Biochemist: The residue that stands out at this site is an arginine, its long, charged side chain lying near a phenylalanine and a methionine. The target is glutaredoxin from Erysipelothrix, and the binder is a nanobody.

The target sequence is MTKIMMLTQDNCPKCMALKNYLELGLRNKYAEHIEVVKREDDPERFKSIALEHGIMATPVLIGGGEVLVDTNPSKVNAFFEKII

The starting nanobody is DVQLVESGGGLVQPGGSLRLSCAYSGSTSGINMMDWYRQAPGKERELVAGIMIINTNSADSTNYADSVKGRFTISRDSAKNTVYLQMNSLKPEDTAVYYCNALNPSPEDKGDYWGQGTQVTVSS

Predicted complex (target, then binder):
């Protein structure tokens, strides 16, 4: 099963928007493909992934050899359709 | 290379306040996260508060451990290359060495950088 990492954190409006789109807009269609890595819950893993992939901000989706930093609905749809 | 120096620790009574400072220097332009961690004797190091720059036009995003929410405030003065931790309503369980941490994911100075720590003791 292909897994997509979502790097996220609290007090992040774009993180909340992405979460809401995945849950409500997409009705959790991809939920079982997503591993959430939250800065507050696992800071060492978050930092390791950020260093590996050069992540400068949240949220991001990582998978299939790709990193999506502009997580608007259209690009999110294209990202999952390409990889899943 | 990035260097971090913490200051402002000391002995304070319960209910008191301290402000910690973390001065950062060197190749600092790629830093996008700055955190305060603490470590009490015999315990694992834990995240206390953090600042992340989300994009070039946004205010800094701040995060806090549940144990310090409402009591601690992290802030940044980019003109002085300094991050602060304002600690109010201090409790004995806040006693620890406090460490400043900076993450630089950019290729030029990629790294997870740490200061040497400053002691905070909350005791009667």

Structural biologist: All the structures and binding effects here are computed by a model, and none is measured. Numbering runs sequentially along each chain, without an antibody scheme.

Biochemist: What does isoleucine in place of the binder's Pro105, in CDR3, do?

Structural biologist: Predicted affinity is about unchanged. Isoleucine lies against the target's Gly54 and Met56, as proline does. Elsewhere, CDR2 gains contacts with target Lys14 and Ala57, while binder Asn32 loses its hold on Met56, so the changes may cancel. The starting design remains the current lead.

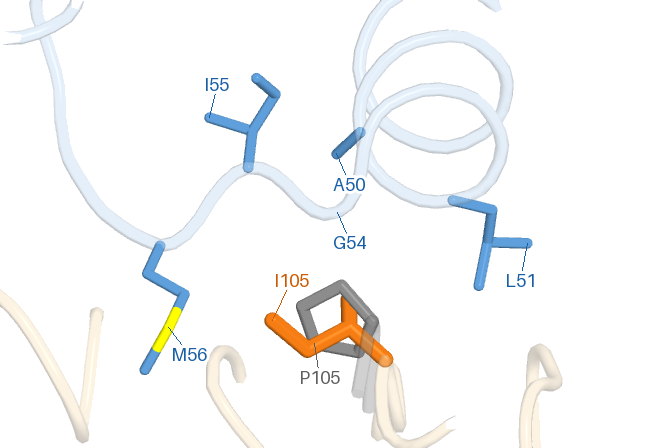
Isoleucine in place of Pro105 near target Gly54 and Met56, with the old side chain gray, the new one orange and target residues blue. Dashes in these pictures mark polar contacts in a single prediction; the text follows the consensus of the predictions, so the two can differ.

Biochemist: And aspartate in place of Gly111, also in CDR3?

Structural biologist: It is predicted to bind more weakly, and glycine stays. Glycine only grazes the target's Leu51. The variant has no reliable placement, but a charge could be unwelcome beside that leucine.

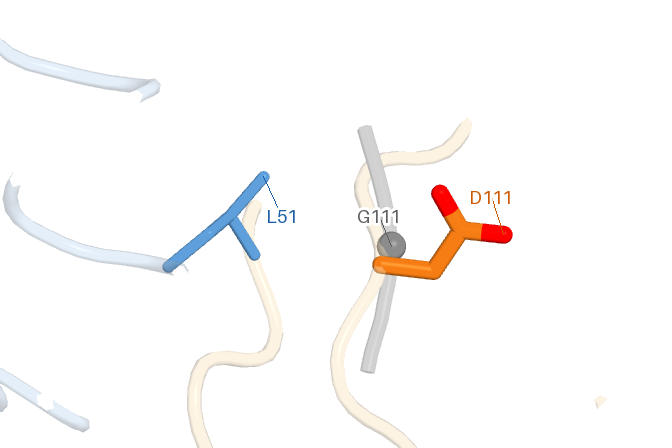
Aspartate in place of Gly111, beside target Leu51.

Biochemist: What about glutamate in place of Asp35, in CDR1?

Structural biologist: Predicted affinity decreases, so aspartate is kept. It forms a salt bridge with the target's Arg39, whereas the glutamate variant cannot be docked with confidence. The charge is the same, which suggests that reach matters too.

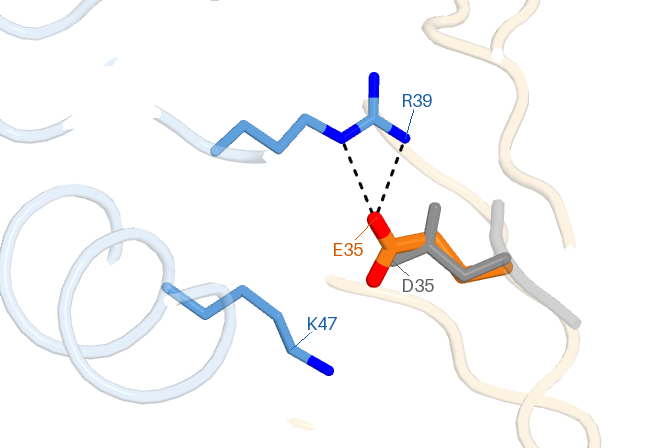
Glutamate in place of Asp35, with target Arg39 and Lys47.

Biochemist: Next comes lysine in place of Asn101, in CDR3.

Structural biologist: That scores below the current lead. Asparagine hydrogen-bonds to the target's Lys47. The new arrangement is uncertain, though a lysine would plausibly lose that bond and face a like charge.

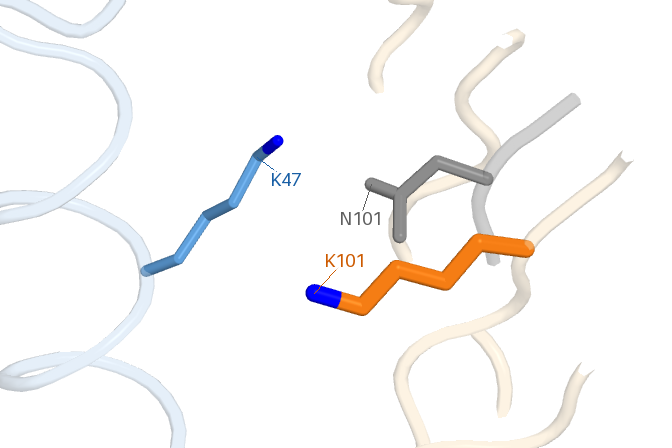
Lysine in place of Asn101, near target Lys47.

Biochemist: And glutamine in place of the same Asn101?

Structural biologist: It comes out behind in the prediction, again without a dependable structure. Glutamine keeps the amide but is longer, like lysine, so the bond to target Lys47 may need a short partner. Asparagine stays.

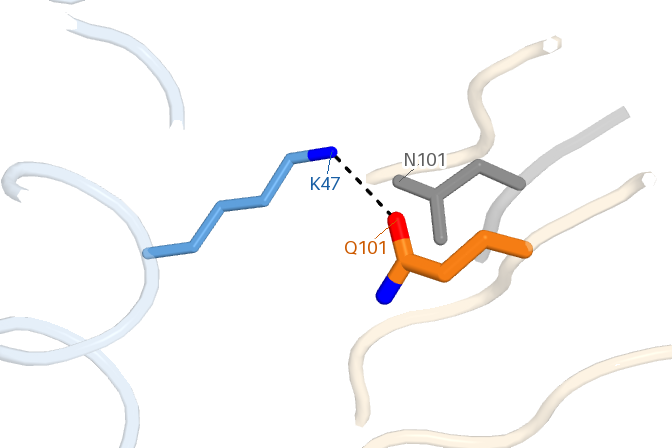
Glutamine in place of Asn101, near target Lys47.

Biochemist: How does glutamate fare in place of the binder's Ile51, in CDR2?

Structural biologist: It scores about level with the current lead and is not adopted. Both side chains merely brush the target's Arg39, and no salt bridge forms. Binder Ser61 gains hydrogen bonds to target Gln9 and the Asp10 backbone, with no clear benefit.

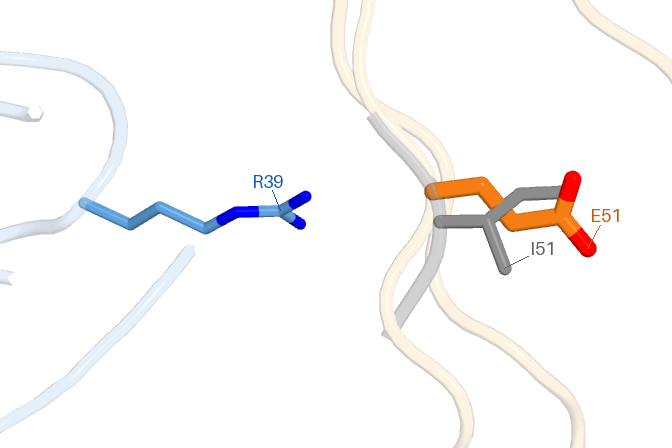
Glutamate in place of Ile51, near target Arg39.

Biochemist: The next step puts glycine in place of both Ile54 in CDR2 and Ser106 in CDR3.

Structural biologist: The pair is predicted to strengthen binding, and this becomes the current lead. Binder position 54 loses a faint contact with target Ala57, and position 106 gains one with Met56. Binder Met52 also leaves Ala57, and Ser61 loses its bond to the target's Asn11 backbone. These contacts don't explain the gain. Glycine may let the loops settle differently, but neither substitution can be credited alone.

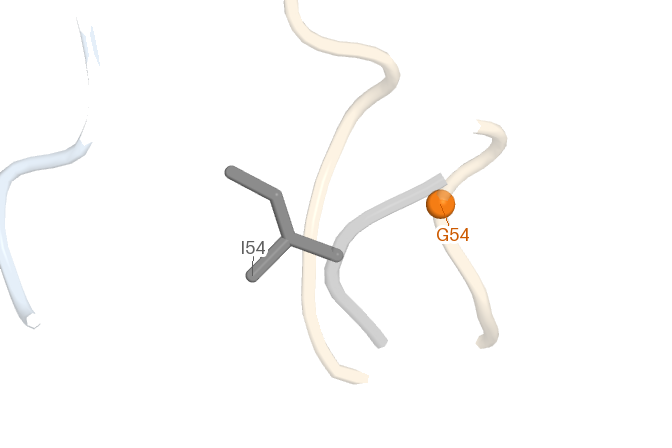
Glycine in place of Ile54, with the old binder laid onto the new pose and no target residue close enough to draw.

Biochemist: What happens with asparagine in place of Leu103, in CDR3?

Structural biologist: Predicted affinity decreases, and leucine stays. It rests against the target's Lys47 and Leu51. The variant's position is unresolved, but a polar amide probably suits that leucine and the lysine's hydrocarbon stem poorly.

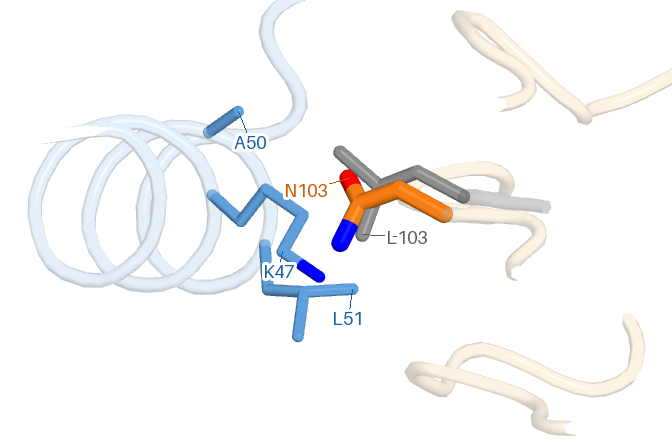
Asparagine in place of Leu103, with target Lys47, Ala50 and Leu51.

Biochemist: And methionine in place of Asp35, together with serine in place of Pro105?

Structural biologist: That scores far below the current lead and is dropped. No trustworthy complex emerges. Methionine cannot make the salt bridge to target Arg39, and serine removes the ring lying along target Gly54, Ile55 and Met56. Either loss, or both, could be responsible.

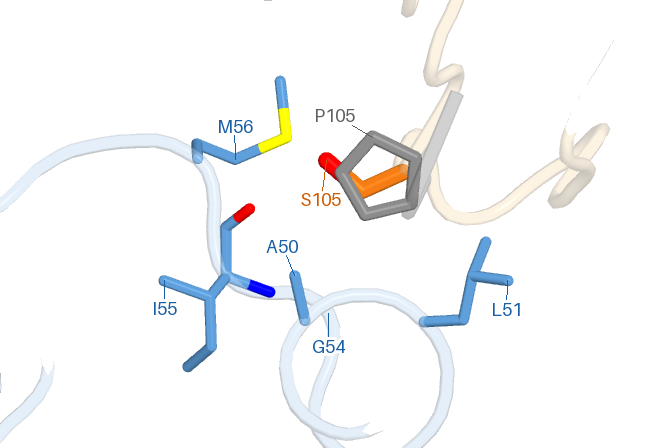
Serine in place of Pro105 near target Gly54, Ile55 and Met56, with the variant laid onto the earlier design's pose.

Biochemist: What about glutamine in place of Gly111?

Structural biologist: It is predicted to weaken binding, with no convincing pose, so glycine stays. Since a neutral side chain also falls behind, charge alone seems not to explain the aspartate result. Space near target Leu51 may be limited, or the loop may need glycine's flexibility.

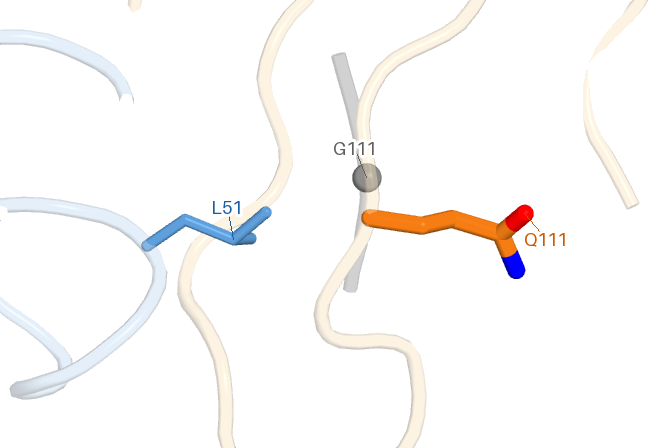
Glutamine in place of Gly111, beside target Leu51.

Biochemist: Now take glycine in place of Pro105.

Structural biologist: Predicted affinity decreases sharply, and proline is retained. The model cannot place this variant reliably. Glycine offers no side chain to the target's Gly54, Ile55 and Met56, and it may also loosen the loop.

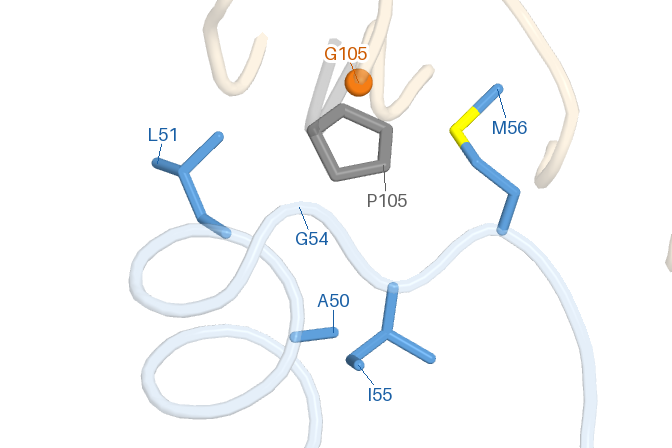
Glycine in place of Pro105, near target Gly54, Ile55 and Met56.

Biochemist: What does alanine do in place of Asn32, in CDR1?

Structural biologist: The variant is predicted to bind more tightly and takes over as the current lead. Asparagine hydrogen-bonds to the backbone of target Ile55 and Met56, and alanine gives that up while still nestling against Met56. Perhaps those bonds do not repay the cost of stripping water from the amide.

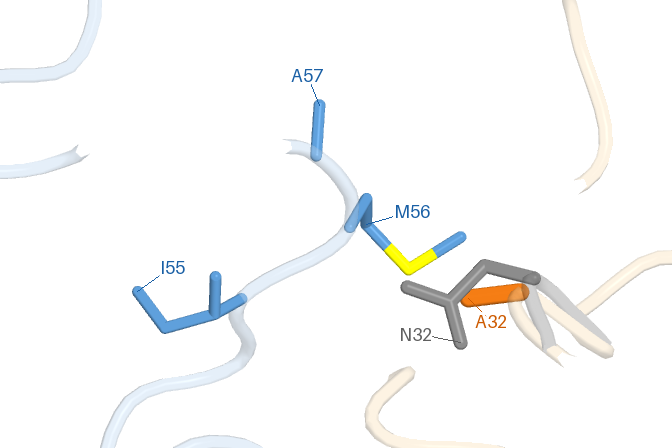
Alanine in place of Asn32, with target Ile55, Met56 and Ala57.

Biochemist: And phenylalanine in place of its neighbor, Met33?

Structural biologist: Predicted affinity increases, so this is carried forward too. Methionine touches the target's Arg39 and Phe46, and the ring keeps both while reaching Met56 and Ala57. It probably fills this largely nonpolar patch better. Other contacts shift as well: binder Met52 meets target Thr58, while binder Tyr37 leaves target Pro43.

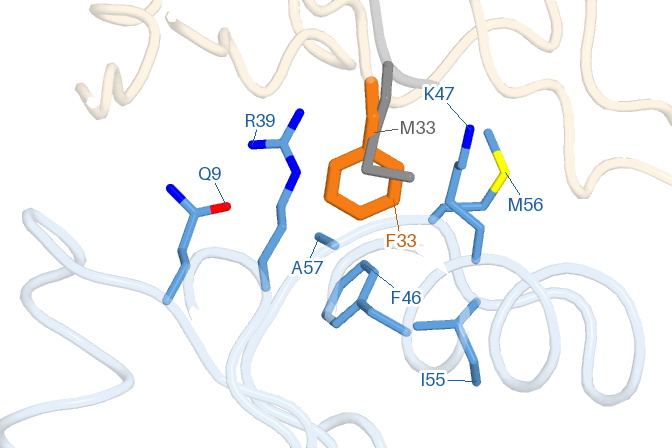
Phenylalanine in place of Met33, among target Arg39, Phe46, Met56 and Ala57.

Biochemist: How about tyrosine in place of Asp35?

Structural biologist: It comes out far behind in the prediction, and aspartate stays. There is no firm structure to inspect, but tyrosine adds bulk and lacks the charge that pairs with target Arg39. Every replacement tried here fits a need for a short acid.

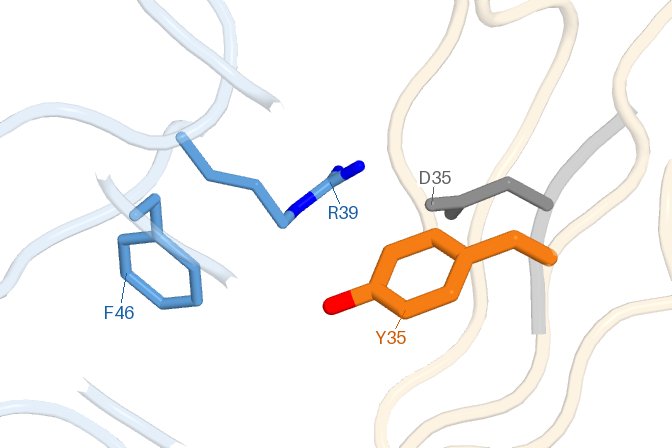
Tyrosine in place of Asp35, with target Arg39 and Phe46.

Biochemist: And valine in place of Leu103?

Structural biologist: The prediction hardly moves, so leucine is kept. Valine still covers the target's Lys47 and Leu51, although binder Phe33 loses touch with target Ala57 and some hydrogen bonds appear elsewhere. Set beside asparagine, this suggests that nonpolar character matters more here than exact size.

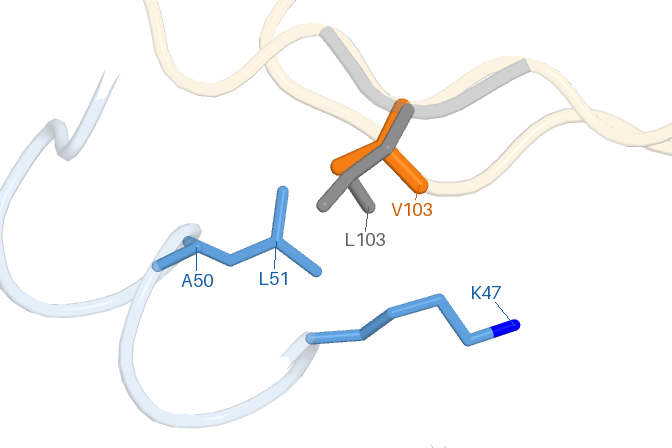
Valine in place of Leu103, with target Lys47, Ala50 and Leu51.

Biochemist: What follows from leucine in place of Pro105?

Structural biologist: It is predicted to bind much more weakly, and proline stays. Leucine keeps the target's Gly54 and Met56 but trades Ile55 for Leu51, which hardly explains so large a drop. Isoleucine is tolerated in the starting design, so the shape of the side chain or the changes made since may matter.

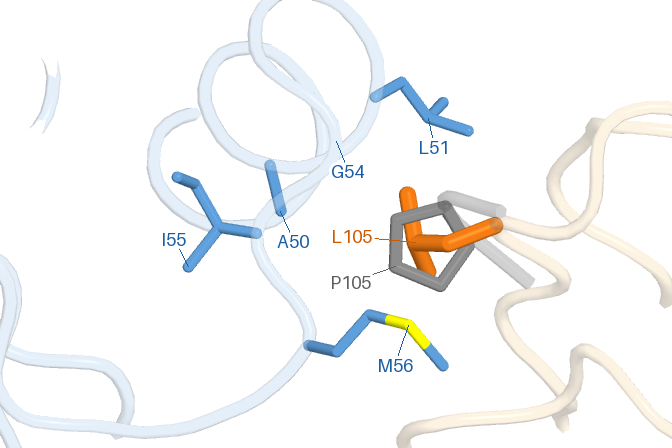
Leucine in place of Pro105, with target Leu51, Gly54, Ile55 and Met56.

Biochemist: And valine in place of Phe33?

Structural biologist: That scores far below the current lead, which keeps its phenylalanine. Valine only skims target Arg39 and loses Phe46, Met56 and Ala57. Binder Met52 now touches Phe46, apparently without compensating. Across valine, methionine and phenylalanine, greater coverage goes with higher predicted affinity.

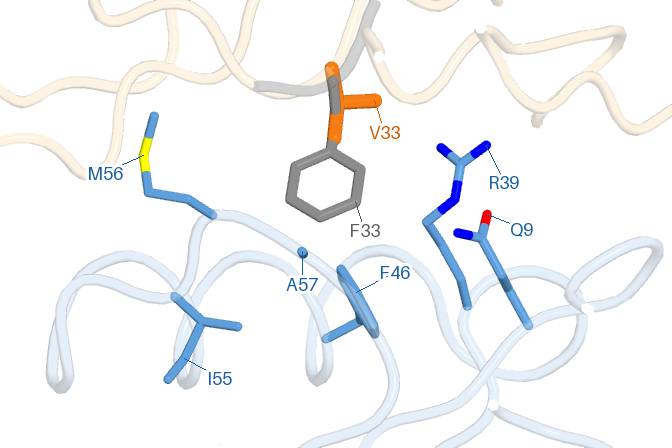
Valine in place of Phe33, with target Arg39, Phe46, Met56 and Ala57.

Biochemist: What about valine in place of the binder's Ile51?

Structural biologist: It comes out ahead in the prediction and becomes the current lead. Like isoleucine, it scarcely reaches target Arg39, but in the framework Ser61 gains a hydrogen bond to target Gln9, and Asn63 gains one to Arg39. The effect may be indirect, though the same bonds appear with valine at 103 without a gain.

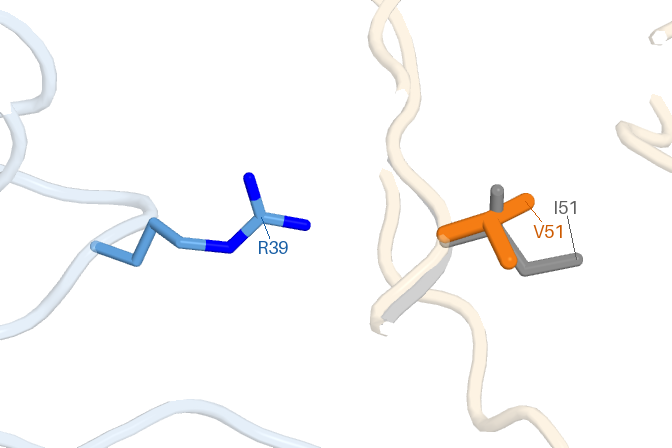
Valine in place of Ile51, near target Arg39.

Biochemist: Which design is best overall?

Structural biologist: That last one, which carries Ala32, Phe33, Val51, Gly54 and Gly106. It is predicted to bind far more tightly than the start, and its modelled interface is confident.

Its sequence is DVQLVESGGGLVQPGGSLRLSCAYSGSTSGIAFMDWYRQAPGKERELVAGVMIGNTNSADSTNYADSVKGRFTISRDSAKNTVYLQMNSLKPEDTAVYYCNALNPGPEDKGDYWGQGTQVTVSS

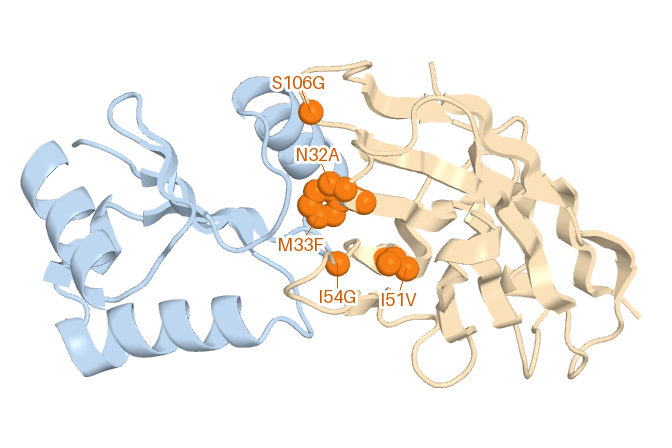
The whole final complex, with the target pale blue, the binder pale orange and side chains that differ from the start as orange spheres.

Biochemist: So what does this target want from a binder?

Structural biologist: The predictions favor a short acid at binder position 35 for the target's Arg39, and an aromatic ring at 33 spanning Arg39, Phe46 and Met56. Beside target Met56 they favor alanine at 32 and proline at 105. Target Lys47 suits a short amide at 101, and together with Leu51 a nonpolar side chain at 103. Valine at 51 and the glycine pair at 54 and 106 seem to help indirectly.

Binder Asp112 also forms a salt bridge with target Lys47, Lys110 rests on Leu51, and framework residues 61 to 63 hydrogen-bond to Gln9, Asn11, Arg39 and Glu40, though no substitution tests those positions.

The predictions argue against longer side chains at binder positions 35 and 101, a small one at 33, a polar one at 103, glycine or leucine at 105, and aspartate or glutamine in place of Gly111.